Edits to a two-helix minibinder against a Knr4/Smi1-like protein

The target is a Knr4/Smi1-like domain-containing protein from Pseudomonadota.

Target sequence: MIKHKLFLNKPIKNNIGLLELKSNFNLPDDYFSFLSSHNGAEGFVQEQYLILWKAEELLEFNNAYEVREYVDNLFLIGSNGGGEGIGYDLETMDIVMIPFIGMNRKYIKVIAKSIEELLSGKWKI

Starting binder sequence: DKEEAFFIELSDVLEEAAFLFRKILRARRKSDDDDDDNSEKIPALLELFLRAVRRLFRIIYDYLFQ

Computed backbone of the complex, before any changes:
């Protein structure tokens, strides 16, 4: 049996974080729909650990990780809880995984093409 | 093998926690130099670190006490 237990947060209560994201980033509509219905998530999708941050945490956490200092056109939305960031490659709008230590575009791995695929846990690692 | 899977997961979480803690220390050092942007990062980094520590505790507890 595949271990699959993802805890989905409650719907977003305050649109300020969501509106700020929409005005600053051209992220896919399925991701914004996900955030509206579930403001973040944490747990297993298949054998993969997945953390998706709250809408109001996204800008703050990307700044805290200093993502722009290391990689242009990358926006993190979470992590695998094990030293890898998960986010959008803004050049392709693919969902990618990248190590936090030694963060560099050459280590990007495409793991999903949509939020639905991400949540399926069928990632290529 | 349950033991191998446990140590892989434990190692991964420890790596993330250590990385976050190093970023906290680095941000604290830089804020002493005069950059308020680095000081602003510390609360977010601390929250992320504490989340990693809580997950670490859960992994250990679940392995020991099932």
């Amino acid at each position: 049996m595949i271990k699959h237990k993802l805890f989905l947060n409650k719907p977003i209560k305050n649109n300020i974080g969501l509106l700020e994201l929409k005005s600053n980033f051209n992220l896919p509509d399925d991701y914004f729909s996900f955030l509206s219905s579930h403001n973040g998530a944490e747990g297993f999708v298949q054998e993969q650990y997945l953390i998706l941050w709250k809408a109001e945490e996204l800008l703050e956490f990307n700044n805290a990780y200093e993502v722009r200092e290391y990689v242009d056109n990358l926006f993190l939305i979470g992590s695998n809880g094990g030293g890898e960031g998960i986010g959008y490659d803004l050049e392709t709008m693919d969902i990618v995984m990248i190590p936090f230590i030694g963060m560099n575009r050459k280590y990007i791995k495409v793991i999903a093409k949509s939020i639905e695929e991400l949540l399926s846990g069928k990632w290529k690692i | 093998d349950k033991e191998e899977a446990f140590f892989i997961e434990l190692s991964d979480v420890l790596e993330e926690a250590a990385f976050l803690f190093r970023k906290i220390l680095r941000a604290r050092r830089k804020s002493d130099d005069d950059d308020d942007d680095n000081s602003e990062k510390i609360p977010a980094l601390l929250e992320l670190f504490l989340r990693a520590v809580r997950r670490l505790f859960r992994i250990i507890y679940d392995y020991l006490f099932q």

Every structure and every effect on binding described here is predicted by computation, and none is measured.

1. The first design carries E9→H/E15→Y, and predicted affinity rises over that of the starting binder. Both positions lie in the binder's first helix, where E9 only grazes target F44 and E15 only grazes target G82 and I101. H9 now rests against target F44 and Y49, and Y15 against target G83 and I101. Rings probably suit these uncharged surfaces better than carboxylates do, although the gain cannot be divided between the edits. Binder R55 also trades a hydrogen bond to the backbone of target G81 for a salt bridge with target E42 and contact with target I51. This design becomes the parent sequence.

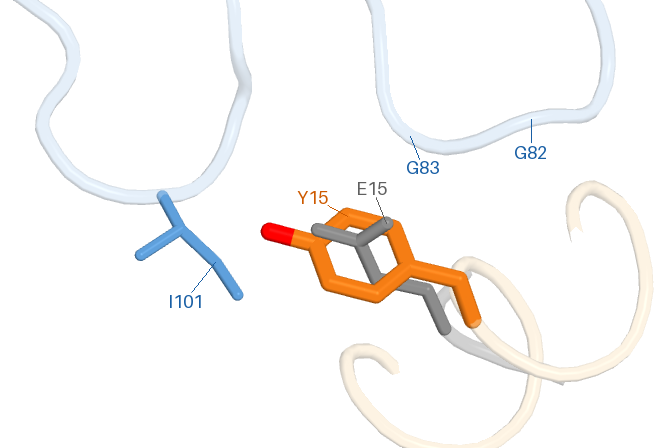
E15→Y beside target G82, G83 and I101, with the old side chain in gray, the new one in orange and target residues in blue. Only one of the repeated predictions is pictured each time, with dashes for its possible hydrogen bonds; the discussion ignores those that don't recur across predictions.

2. With D12→N/L48→Y, predicted affinity falls sharply. In the parent sequence, D12 of the first helix lies against target G82, while L48 of the second meets the rings of target F61 and Y65. The variant cannot be placed on the target with confidence, so its contacts are unknown. Leucine may fit this hydrophobic site in a way that the longer, polar-tipped tyrosine cannot, but the lost charge at binder position 12 could also contribute.

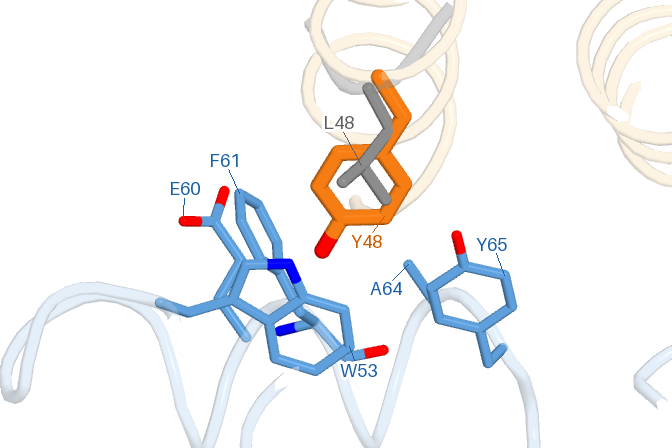
L48→Y, overlaid on the parent's pose, near target W53, E60, F61, A64 and Y65.

3. The second-helix pair N38→Y/L45→R is strongly disfavored by the calculation. Binder N38 hardly reaches target E66, whereas Y38 hydrogen-bonds to it. R45 keeps the leucine's contact with target A64 and adds a hydrogen bond to that residue's backbone and a salt bridge with target E66. The only visible loss is the contact of binder K41 with target A64, so the contacts do not explain the result. Burying polar groups where a leucine sat may cost more than the new bonds return.

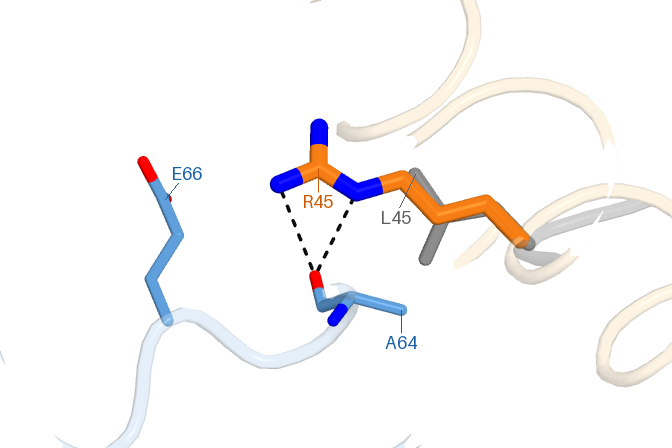
L45→R beside target A64 and E66.

4. L48→Q/R55→E brings a large fall in predicted affinity. No reliable complex emerges, but the parent's second helix shows what is given up. Glutamine puts an amide where L48 meets target F61 and Y65. Binder R55 lies along target Y49 and I51 and pairs with target E42, which a glutamate would be expected to repel. Either edit could account for the fall.

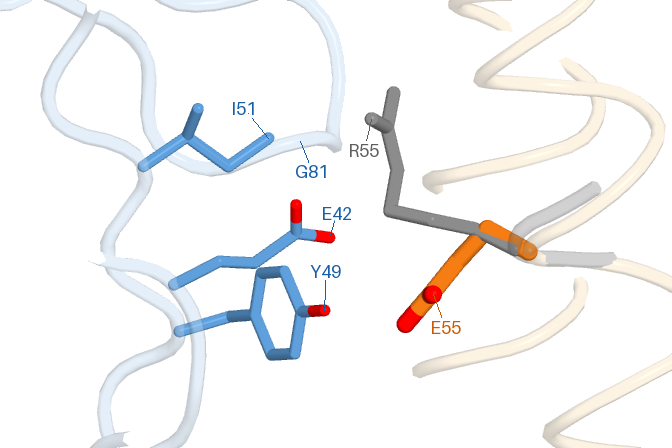
R55→E, overlaid on the parent's pose, near target E42, Y49, I51 and G81.

5. When the second helix takes R51→V/R55→F, predicted affinity drops steeply, and the binder's placement becomes uncertain. The two parent arginines work alike: R51 pairs with target E57 while lying against target F61, and R55 pairs with target E42 while lying against target Y49 and I51. Arginine offers both a positive charge and a long surface that can cover a ring. Valine and phenylalanine are hydrophobic but cannot form salt bridges, which plausibly explains the drop.

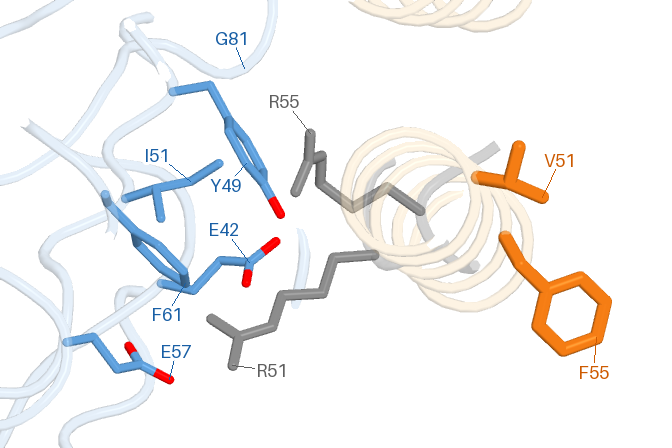
R55→F and R51→V, overlaid on the parent's pose, near target E42, Y49, I51, E57, F61 and G81.

6. The calculation strongly disfavors E16→Q/F19→G, both in the first helix, and gives the variant no dependable pose. Parent E16 sits against the target's G81–G83 loop and hydrogen-bonds to target S79 and the backbone of G82 and G83. A glycine-rich loop exposes backbone NH groups that can cradle a carboxylate, and a neutral amide is likely a poorer substitute. Glycine meanwhile removes the ring with which binder F19 touches target Y65, F100 and I101, and it tends to destabilize helices.

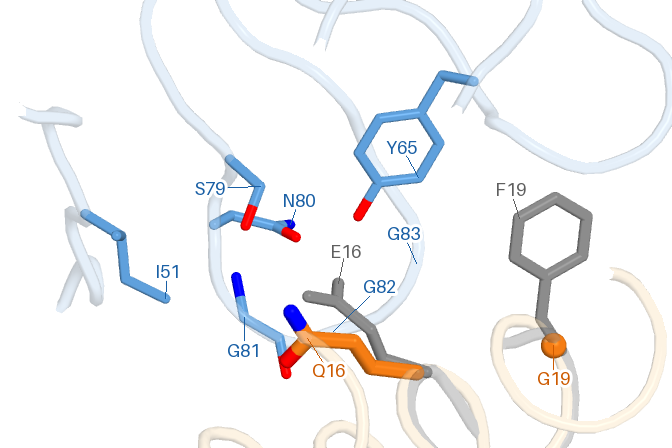
E16→Q and F19→G, overlaid on the parent's pose, near target Y65, S79 and G81–G83.

7. Predicted affinity falls with E40→I/K41→E. Position 40 in the binder's second helix makes no lasting contact as either residue. Its neighbor K41 touches target N63, A64 and E66, while E41 keeps N63 and A64 but brings a negative charge close to E66. Repulsion is the likeliest cause, though an indirect effect of the isoleucine is not excluded.

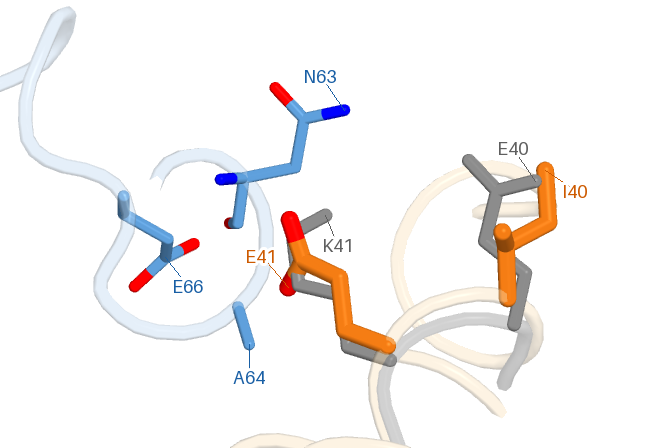
K41→E and E40→I, with target N63, A64 and E66.

8. F19→V/K23→I, a helical turn apart in the first helix, is favored by the calculation. Binder V19 keeps target F100 and I101 but no longer reaches Y65. Binder I23 gives up the lysine's salt bridge with target E66, stays against Y65 and adds I101. Nearby, binder R22 meets target I101, and binder R26 gains a salt bridge with target E66 and a hydrogen bond to target Y70. Some contacts lapse: binder Y15 with target I101, binder E16 with target G83 (its backbone hydrogen bond remains), and binder R55 with target I51. The two branched side chains may share the hydrophobic patch better, with R26 taking over the acid, but neither edit is tested alone. This design is the new parent sequence.

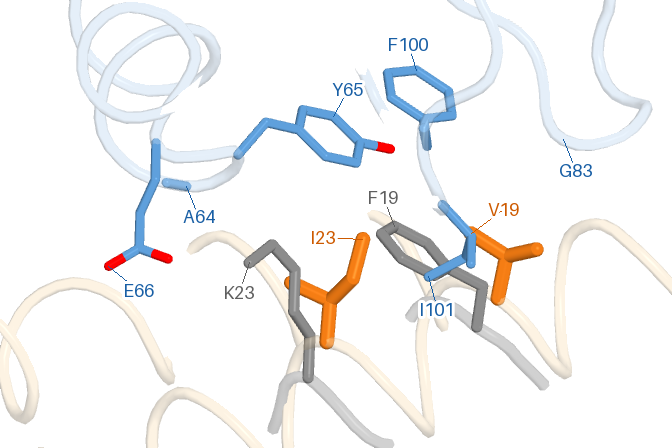
K23→I and F19→V beside target Y65, E66, F100 and I101.

9. E16→Y/L48→V edits both helices, and predicted affinity falls far below the parent's. The variant has no trustworthy placement. Tyrosine is bulky and uncharged, and probably cannot reproduce the hydrogen bonds of binder E16 to target S79 and the glycine loop. Valine keeps binder position 48 hydrophobic but may be too short to reach target F61 and Y65.

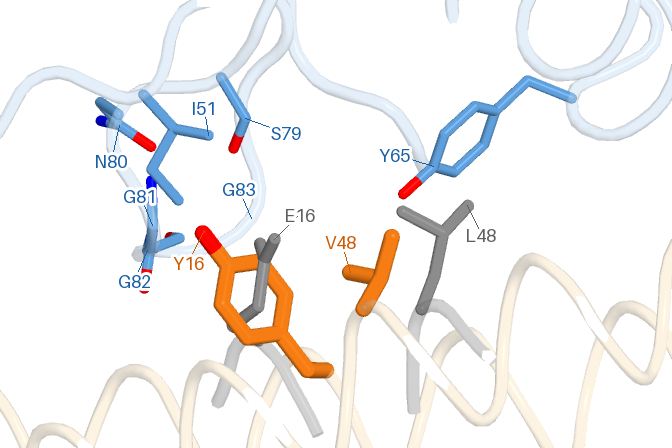
E16→Y and L48→V, overlaid on the parent's pose, near target Y65, S79 and G81–G83.

10. For E16→V/R51→L, the result is a steep fall in predicted affinity, with no credible model of the complex. Valine has no side-chain group to accept hydrogen bonds from target S79, G82 and G83. Leucine at binder position 51 might still touch target F61, but it cannot pair with target E57. Each helix thus loses a polar anchor, and their separate costs are unknown.

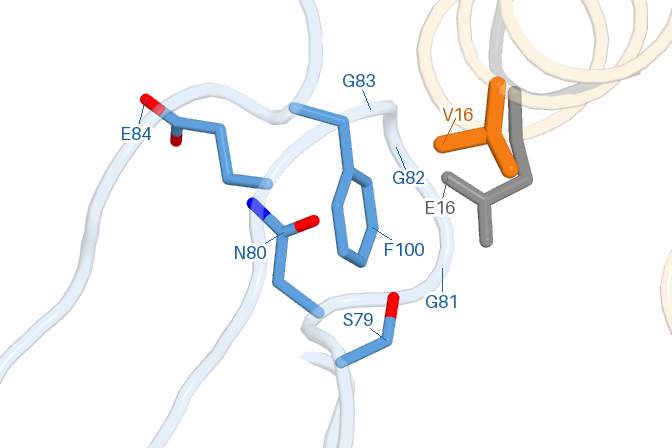
E16→V, overlaid on the parent's pose, near target S79, G81–G83, E84 and F100.

11. D36→K/Q66→N leaves predicted affinity essentially unchanged. Binder position 36 lies in the second helix and binder position 66 at the chain's end, and neither holds a steady contact before or after editing. Even a charge reversal seems to matter little away from the interface. The parent sequence is retained.

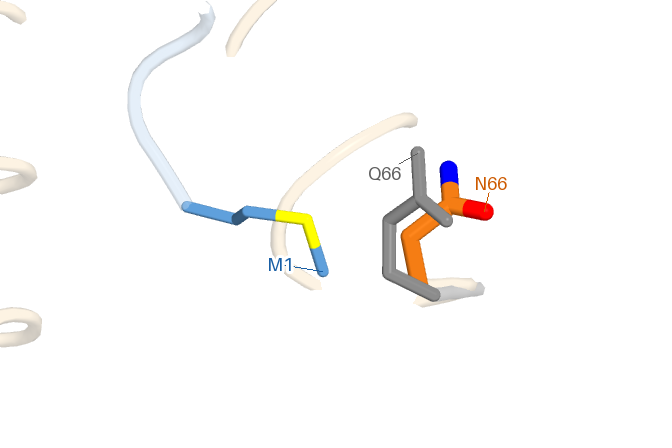
Binder edit Q66→N, shown with target M1.

12. The combination E16→H/L45→P is heavily disfavored by the calculation and yields no convincing pose. Histidine can form hydrogen bonds, but like the other replacements for binder E16 it lacks the negative charge that appears to suit the target's glycine loop. Proline replaces the leucine that touches target A64 and, having no backbone NH, may also distort the binder's second helix.

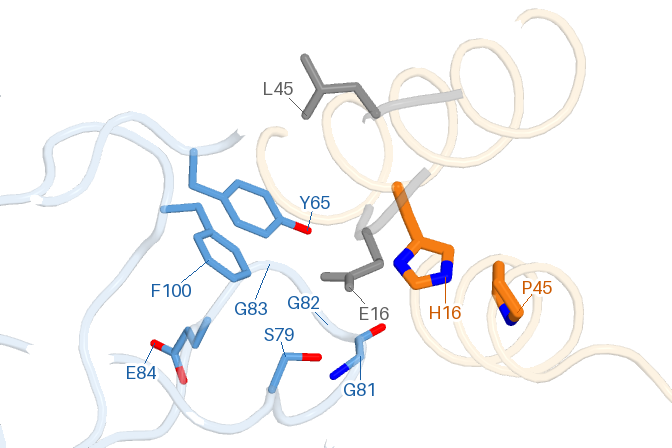
E16→H and L45→P, with target Y65, S79, G81–G83, E84 and F100.

13. Predicted affinity falls markedly with R26→F/L45→Q. In the parent's first helix, R26 pairs with target E66, lies against target Y70, and hydrogen-bonds to both Y70 and the backbone of target Y65. F26 keeps none of this. Binder Q45 still touches target A64 and adds a hydrogen bond to its backbone, much as R45 does in design 3. Binder I23 loses target I101 and binder K41 loses target A64, while binder E16 and R55 regain contact with target G83 and I51, respectively. Losing the arginine's network is a plausible cause, and a polar residue at position 45 may add to it.

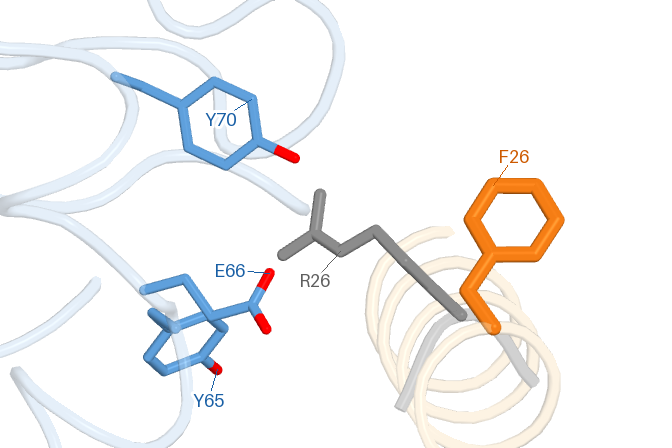
R26→F near target Y65, E66 and Y70.

14. R26→K/R51→N is disfavored by the calculation. Binder K26 preserves the charge but keeps only the hydrogen bond to target Y70, suggesting that arginine's broad guanidinium group is needed to engage several partners together. Binder N51 holds neither target E57 nor F61, and binder E47 now lies close to the like charges of target E57 and E60. Binder I23 also slips off target I101, while binder E16 regains contact with target G83. Both lost arginines may contribute.

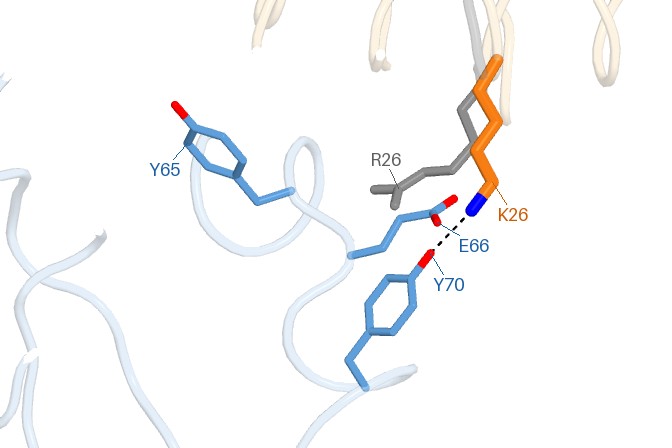
R26→K near target Y65, E66 and Y70.

15. With V19→I/L20→D in the first helix, predicted affinity drops substantially and the pose can no longer be trusted. Isoleucine only modestly enlarges the valine that meets target F100 and I101, at a position that earlier holds phenylalanine. Aspartate is the stronger suspect, since it puts a charge where binder L20 rests against the ring of target Y65, but the pair does not separate the two.

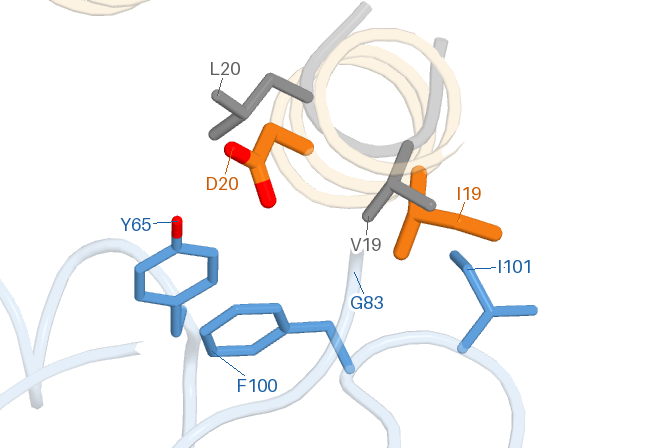
V19→I and L20→D, overlaid on the parent's pose, near target Y65, G83, F100 and I101.

16. R26→N/R55→Y lowers predicted affinity. The short binder N26 keeps none of the arginine's contacts with target Y65, E66 and Y70, and binder I23 again loses target I101. Binder Y55 still lies against target Y49 but cannot form the salt bridge with target E42. Ring contact alone appears not to make up for the lost charge pairs.

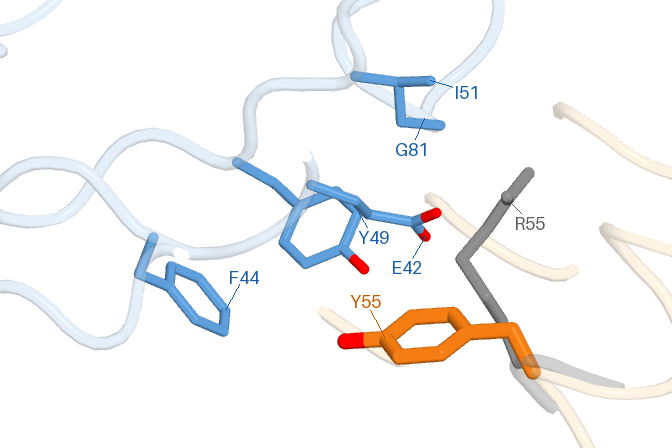
R55→Y near target E42, F44, Y49, I51 and G81.

The best design overall is design 8, which carries E9→H/E15→Y/F19→V/K23→I. It has a confidently modelled interface and a higher predicted affinity than the starting binder.

Final binder sequence: DKEEAFFIHLSDVLYEAAVLFRIILRARRKSDDDDDDNSEKIPALLELFLRAVRRLFRIIYDYLFQ

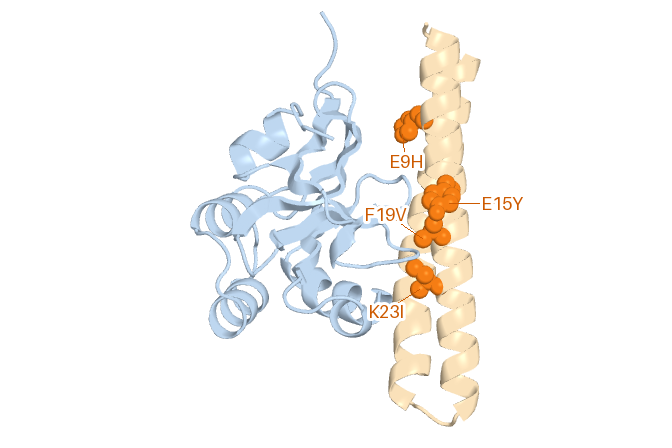
The final complex, with the target in pale blue, the binder in pale orange and the side chains that differ from the start as orange spheres.

The predictions favor a binder that combines a hydrophobic center with well-placed charges, although every edit is tested in a pair and each position's role is therefore inferred. In the first helix, they favor glutamate at 16 for target S79 and the glycine loop, and rings at 9 and 15 for target F44, Y49 and G83. Aliphatic binder residues V19, L20 and I23 cover target Y65, F100 and I101. In the second helix, A44 and leucines at 45 and 48 cover the target surface around F61, A64 and Y65.

Around this center, the calculation favors binder arginines where a target acid adjoins a ring: R26 at E66 and Y70, R51 at E57 and F61, and R55 at E42 and Y49. Binder K30 and K41 also pair with target E66 in the final model. The predictions argue against replacing binder E16 or these three arginines, putting acids at binder positions 41 or 55, making positions 20, 45 or 48 polar, changing the size of L48, and placing glycine or proline in the contacting helices. Added hydrogen bonds and salt bridges do not by themselves ensure a higher predicted affinity.